The target is the large-subunit ribosomal protein L7AE from Eubacteriaceae.

Target sequence: MLDELKAGIVVVGTRQTVKTVKANEARLVYLAKDADGHITDEVESACKNNNVEIIYVDSMEDLGQACGIERKTAAAALLKE

Starting nanobody, numbered sequentially along the chain: QVQLVESGGGVVQAGGSLRLSCAASGSIFGIDRMAWYRQAPGNVRRLVAAIHTGDGATNYEDSVRGRFTISRDNAENTVSLQMNSLKPEDTAIYYCNVRQSFNGGYIIKLSWGQGTQVTVSS

In silico complex, binder last:
């Protein structure tokens, strides 16, 4: 079980996560360890280029459940206030 | 914003019981999960129990299963944690957590209470 998500507004999904990071709107990113390599490469590159911290989650299923989504989730972004 | 008010913490002897309560108010639209977490000194905050508002499904940490019961009063937006057969290792700050879900689950908001201390003495 994912121990905690930080308080705040979270956008869910790889596309939304990368968009949020590139727009300088992400405080941090959650990334599932078992996501496809192309997804992890894209998210990690965007976060590195924009100096955004990544918190890794064991699986897409765990991240999905923590976010309240009925499906597996590869990435999510916590918004800046 | 969602405001969370926790109550029911305190000091109890091992084997005893406590009931925690958390009332949610304010901008409460979209709440789909209410939960209790706990944090012992020097440790990360960990899930204790959660309840989903739609189907009432519950989830418990293994160490509390059979001893703790999470329940919800839909009319009052209140979540409670009945803690029976308390052990010294249950000593922690207990936090109420609420999740709101929007846009088909693509946007969520997480809110935390201030915490209530539970101390179980031998």
């Amino acid at each position: 079980m994912l121990d905690e998500l930080k308080a705040g507004i979270v956008v869910v999904g790889t596309r939304q996560t990368v968009k949020t990071v590139k727009a300088n709107e992400a405080r941090l990113v959650y990334l599932a360890k078992d996501a496809d390599g192309h997804i992890t490469d894209e998210v990690e590159s965007a976060c590195k280029n924009n100096n955004v911290e990544i918190i890794y989650v064991d699986s897409m299923e765990d991240l999905g459940q923590a976010c309240g989504i009925e499906r597996k989730t590869a990435a999510a972004a916590l918004l800046k206030e | 914003q969602v405001q969370l008010v926790e109550s029911g913490g305190g000091v109890v002897q091992a084997g005893g019981s406590l009931r925690l309560s958390c009332a949610a108010s304010g901008s409460i639209f979209g709440i789909d999960r209410m939960a209790w977490y706990r944090q012992a000194p020097g440790n990360v905050r960990r899930l204790v129990a959660a309840i989903h508002t739609g189907d009432g499904a519950t989830n418990y940490e293994d160490s509390v299963r059979g001893r703790f019961t999470i329940s919800r009063d839909n009319a009052e937006n209140t979540v409670s944690l009945q803690m029976n057969s308390l052990k010294p290792e249950d000593t922690a700050i207990y936090y109420c957590n609420v999740r709101q879900s929007f846009n088909g689950g693509y946007i969520i908001k997480l809110s935390w209470g201030q915490g209530t201390q539970v101390t179980v003495s031998s």

All structures and changes in binding described here are a computational model's predictions, not measurements.

The first mutant changes the binder's Arg99 to Thr, in CDR3. The starting design cannot be placed reliably on the target, so the arginine has no assignable contacts. Predicted affinity increases, and the mutant becomes the parent, the design on which further edits are made. Thr99 rests against target Gly68, which suggests that a short side chain lets CDR3 approach this loop closely.

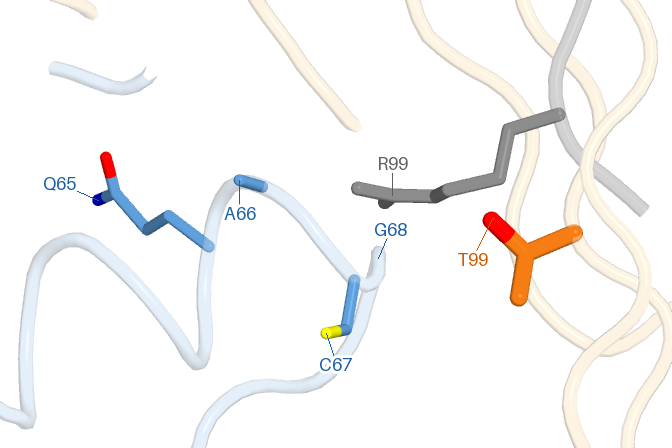
Arg99 to Thr beside target Gln65, Ala66, Cys67 and Gly68, with the old side chain gray, the new one orange and target residues blue. These views use one predicted model apiece and draw its polar contacts as dashes; only those that persist from model to model count as bonds in the text.

Next comes Asn103 to Met, at a CDR3 position with no lasting target contact. The edit is computed to be favorable and is kept. Methionine finds no steady partner either, and a hydrogen bond from the binder's Gly105 backbone to target Arg71 is lost, so the contacts do not explain the gain.

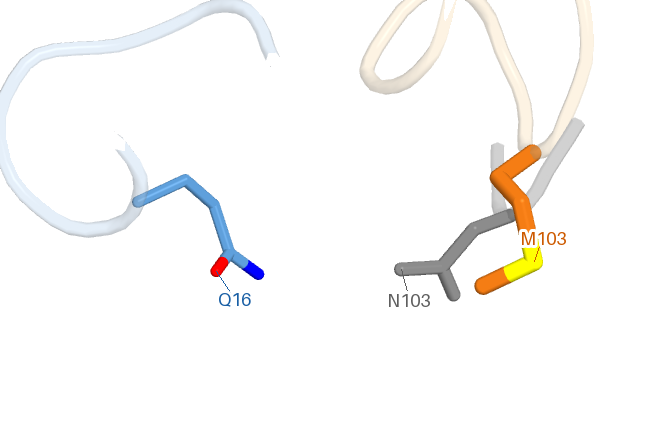
Asn103 to Met, shown with target Gln16.

Ile108 to Phe alters a CDR3 residue that forms a backbone-to-backbone hydrogen bond with target Val10 and packs against Val10, Val12 and Cys67. Predicted affinity decreases sharply, and the parent stays. The mutant has no well-defined binding position. The larger ring may be hard to accommodate as this particular parent sits on the target.

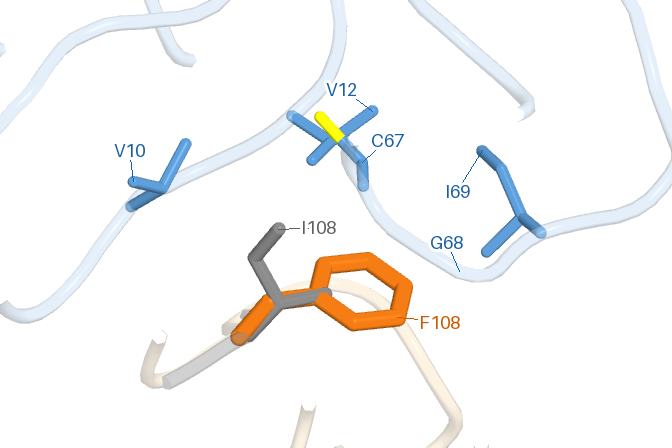
Ile108 to Phe among target Val10, Val12, Cys67 and Ile69.

Also in CDR3, Tyr106 to His replaces a residue whose backbone pairs with that of target Val12. The edit is computed to be strongly unfavorable and is dropped. Histidine keeps the pairing and adds contact with target Gln16, while binder Leu47 meets target Gln65. Nothing in these contacts accounts for the loss.

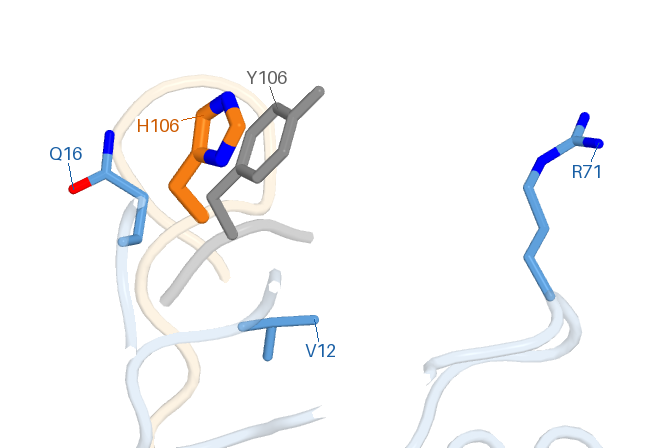
Tyr106 to His near target Val12, Gln16 and Arg71.

A double mutant combines Asp55 to His, in CDR2, with Ile108 to Lys. Asp55 lies near the like charge of target Glu70, and Ile108 touches target Val10, Val12 and Cys67. Predicted affinity decreases greatly, so neither edit is retained. His55 has no stable contact. Lys108 keeps the backbone bond but trades its former packing for target Ile69. A charge among hydrophobic residues is a plausible cost, though the two edits cannot be separated.

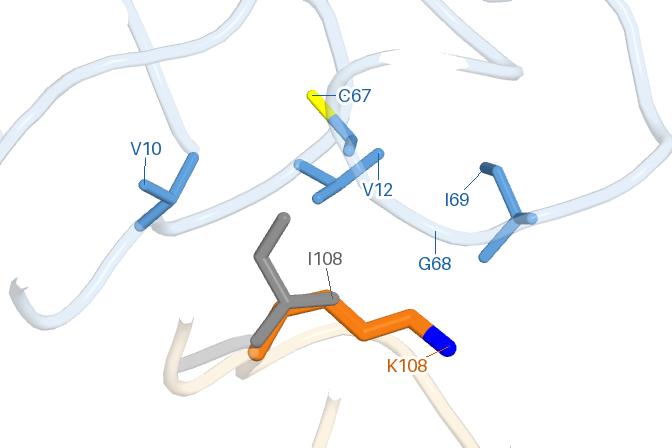
Ile108 to Lys among target Val10, Val12, Cys67 and Ile69.

Thr99 to Arg restores the starting residue where threonine now just grazes target Ala66, Cys67 and Gly68. The reversal is computed to be highly unfavorable, and Thr99 stays. With arginine the binder again lacks a reliable placement, supporting the idea that a long, charged side chain fits poorly here.

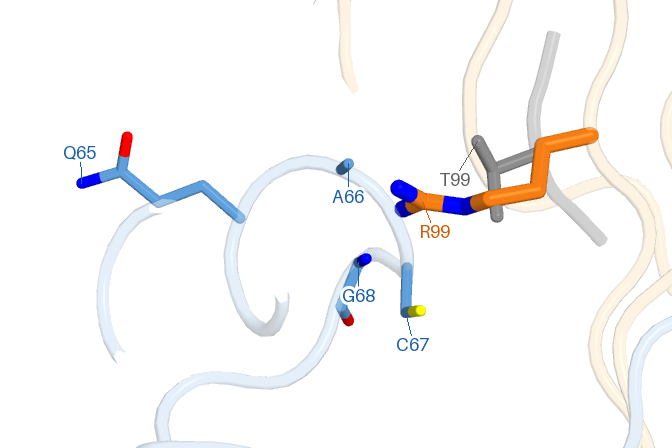
Thr99 to Arg beside target Gln65, Ala66, Cys67 and Gly68.

Leu110 to Gln edits a CDR3 residue that lies against target Leu5 and shares a backbone hydrogen bond with Gly8. Predicted affinity increases, giving a new parent. Gln110 instead contacts target Lys6, Cys67 and Gly68, and hydrogen-bonds to the backbone of Ala66 and Cys67. Its amide probably satisfies polar groups that leucine's side chain cannot.

The surrounding interface shifts too. Binder His52 meets target Glu70, and binder Gly105 regains its bond to target Arg71. Binder Lys109 exchanges packing against target Ile9 for a bond to the Ala7 backbone, while binder Trp112 loses its contact with that alanine.

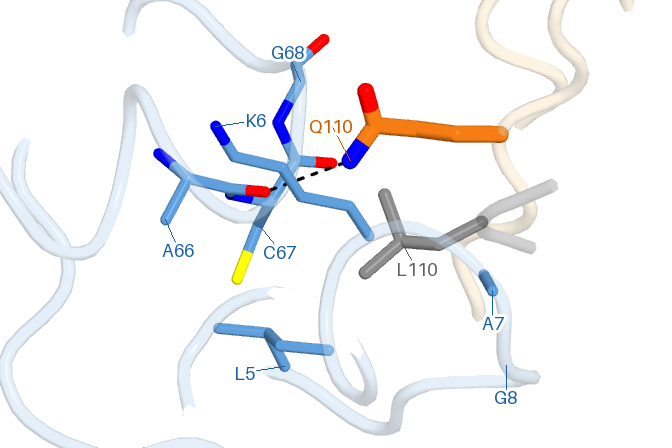
Leu110 to Gln with target Leu5 through Gly8 and Ala66 through Gly68.

Gln110 to His then replaces the amide that bonds to target Ala66 and Cys67. This is computed to be very unfavorable, and glutamine remains. Histidine retains only the Lys6 contact and the Cys67 bond. New contacts appear, including a hydrogen bond from binder His52 to target Glu70, but target Gly68 loses its packing with binder Arg33 and its bond with Thr99, and binder Ile108 leaves target Val12. The rigid ring likely cannot reproduce glutamine's bonding geometry.

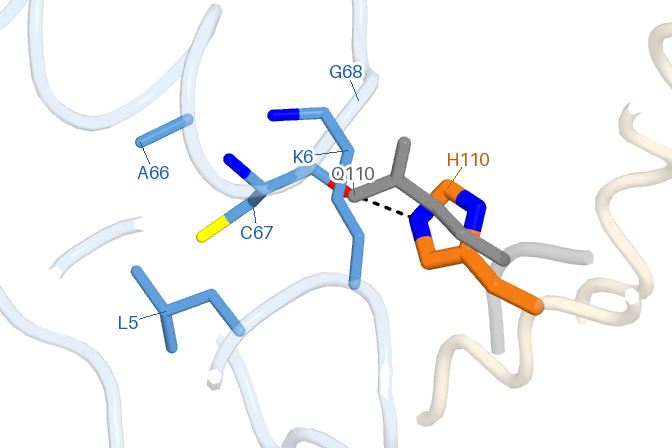
Gln110 to His near target Lys6, Ala66, Cys67 and Gly68.

Another mutant pairs Ala50 to Pro, in CDR2, with Ile108 to Pro. Ala50 only brushes target Glu70, while Ile108 bonds to target Val10 and now packs against Val12 and Ile69. Predicted affinity decreases steeply, and both edits are discarded. No dependable binding arrangement emerges. Proline lacks a backbone NH and could break the pairing with Val10, although Pro50 may also contribute.

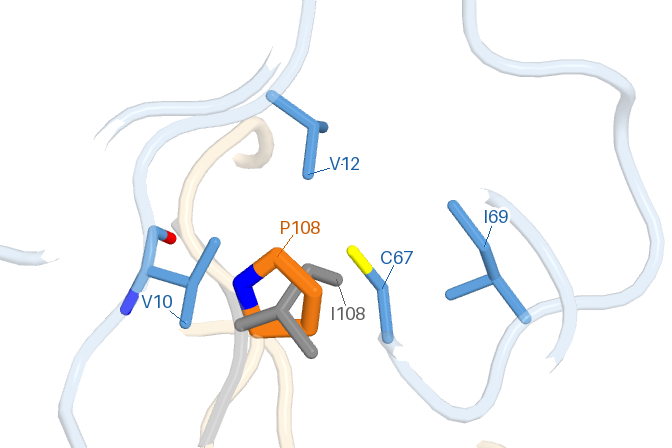
Ile108 to Pro, laid onto the parent's pose, with target Val10, Val12, Cys67 and Ile69.

Ile108 to Phe returns, this time in the Gln110 parent, where isoleucine touches target Val12 and Ile69. Predicted affinity is essentially unchanged, and the parent keeps isoleucine. Phenylalanine preserves both contacts and the Val10 backbone bond, and binder Ile107 gains contact with target Val11. The same edit was very costly earlier, so the shift that accompanied Gln110 may have made room for the ring.

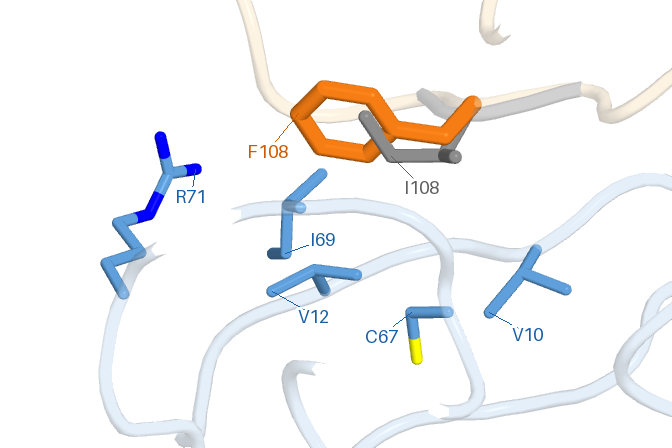
Ile108 to Phe with target Val10, Val12, Cys67, Ile69 and Arg71.

In CDR2, Asn59 to Ser shortens a residue in only glancing contact with target Glu70. The edit is computed to be about neutral and is not adopted. Serine touches Glu70 just as lightly, so little seems to depend on this swap.

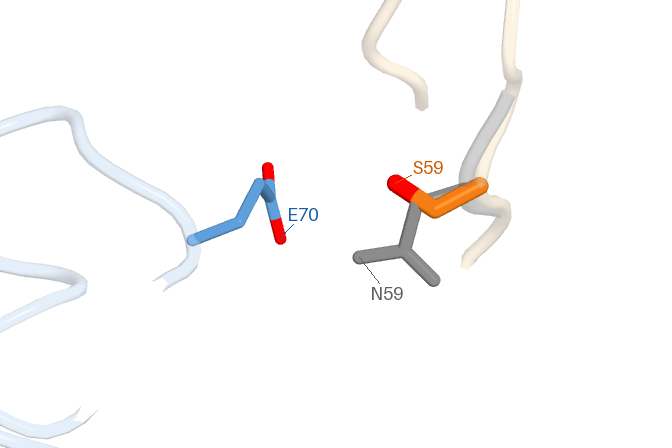
Asn59 to Ser beside target Glu70.

Arg33 to Glu reverses a charge in CDR1. The arginine forms a salt bridge with target Glu70, lies against Gly68 and hydrogen-bonds to that glycine's backbone. A large decrease in predicted affinity leaves the parent in place. The mutant cannot be positioned with confidence, probably because attraction to Glu70 has become repulsion.

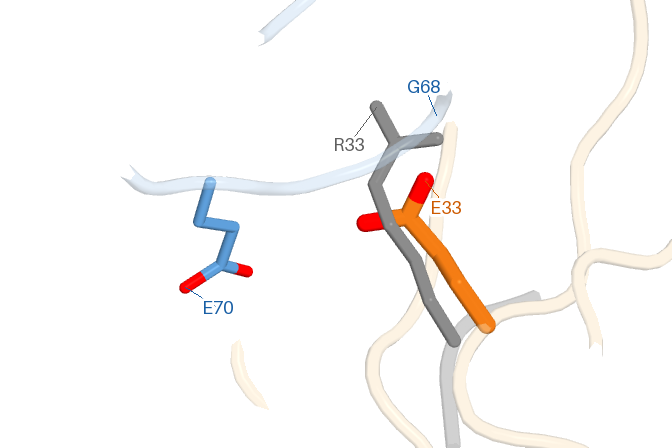
Arg33 to Glu beside target Gly68 and Glu70.

Arg33 to Asn puts a short, neutral side chain in place of the same link to target Gly68 and Glu70. It is computed to be unfavorable, though less so than glutamate, and Arg33 is retained. Asn33 scarcely reaches Glu70, and binder His52 also loses contact with that residue. A loss even without repulsion suggests that arginine's reach and positive charge contribute directly.

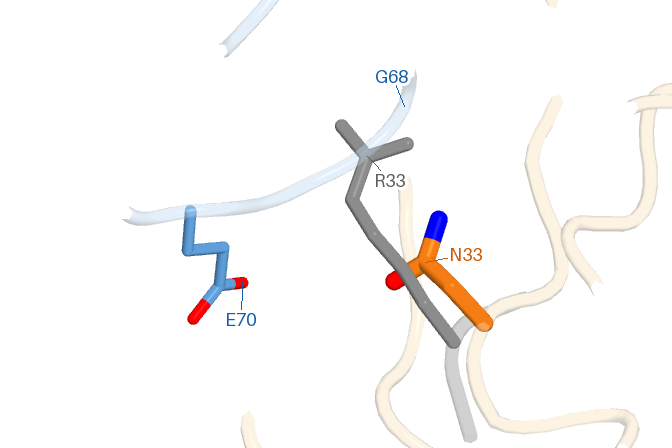
Arg33 to Asn beside target Gly68 and Glu70.

Tyr106 to Arg changes a residue that pairs with the target's Val12 backbone and, in this parent, leans on Gln16. Predicted affinity holds about level, and tyrosine stays. Arginine makes both interactions, so the aromatic ring appears dispensable.

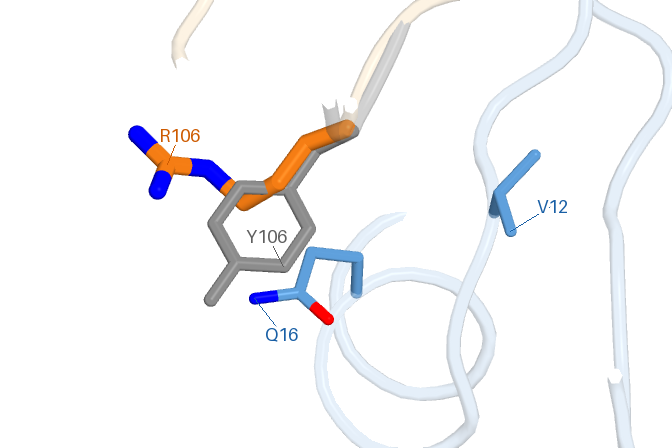
Tyr106 to Arg near target Val12 and Gln16.

Tyr106 to Met offers target Val12 and Gln16 a flexible, nonpolar neighbor in place of tyrosine. The computed effect is negligible, and the parent is unchanged. Both interactions again persist. The backbone bond may matter most here, although the histidine result in an earlier parent warns against assuming that any side chain will do.

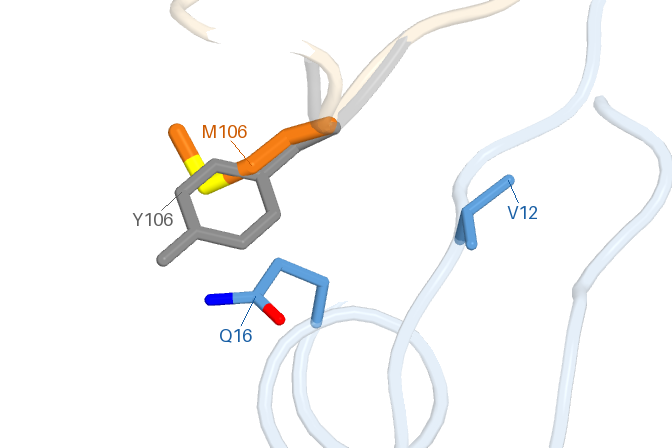
Tyr106 to Met near target Val12 and Gln16.

His52 to Ser, in CDR2, comes together with Met103 to Asn. His52 packs against target Glu70, whereas Met103 has no consistent partner. The pair is computed to be favorable and is carried forward. Ser52 only skims Glu70, Asn103 still has no steady contact, and binder Arg33 gains packing against Glu70. The smaller serine may give the arginine room, but neither edit is tested alone in this parent.

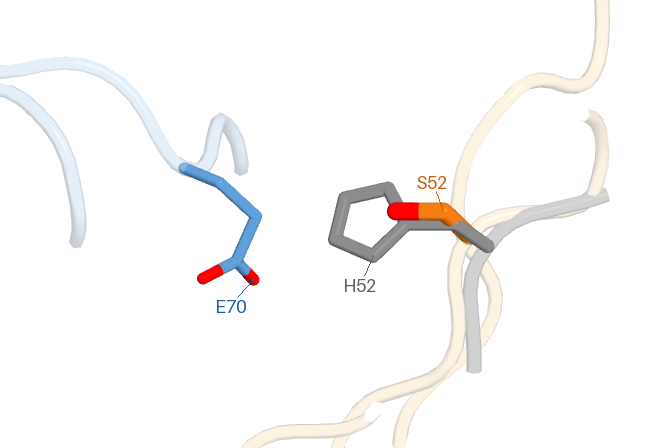
His52 to Ser beside target Glu70.

This mutant is the best design overall: QVQLVESGGGVVQAGGSLRLSCAASGSIFGIDRMAWYRQAPGNVRRLVAAISTGDGATNYEDSVRGRFTISRDNAENTVSLQMNSLKPEDTAIYYCNVTQSFNGGYIIKQSWGQGTQVTVSS

It carries Arg99 to Thr, Leu110 to Gln and His52 to Ser, with position 103 back at its original asparagine. Its predicted affinity is far higher than that of the start, and its interface is modelled with moderate confidence.

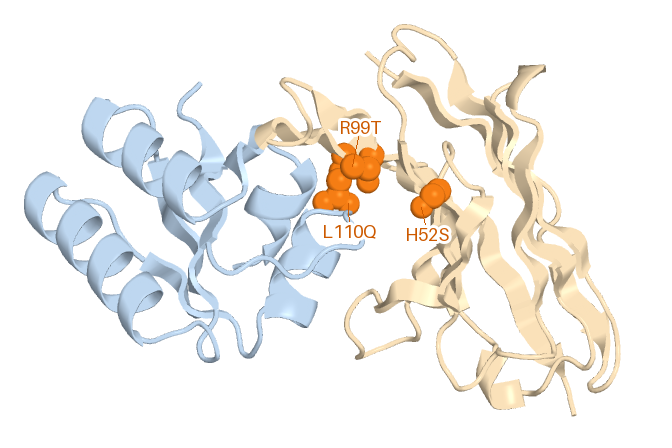
The final complex, with the target pale blue, the binder pale orange and side chains that differ from the start as orange spheres.

For this target, the predictions favor a CDR3 that pairs with the target's strand, binder residue 106 with Val12 and binder residue 108 with Val10. Position 108 suits a hydrophobic side chain against target Val12 and Ile69, with isoleucine the safer choice and phenylalanine tolerated only in the Gln110 parent. In that parent, position 106 accepts Tyr, Arg or Met.

Along the target's Ala66 to Glu70 stretch, the predictions favor polar side chains of suitable length: glutamine at binder position 110 and a small threonine at 99 to bond with the target backbone, and arginine at 33 to bridge Gly68 and Glu70, perhaps helped by a small residue at 52. They disfavor arginine at 99, histidine at 106 or 110, and an acidic or short neutral residue at 33. Lysine and proline at 108 also look best avoided, though each appears only alongside a second edit.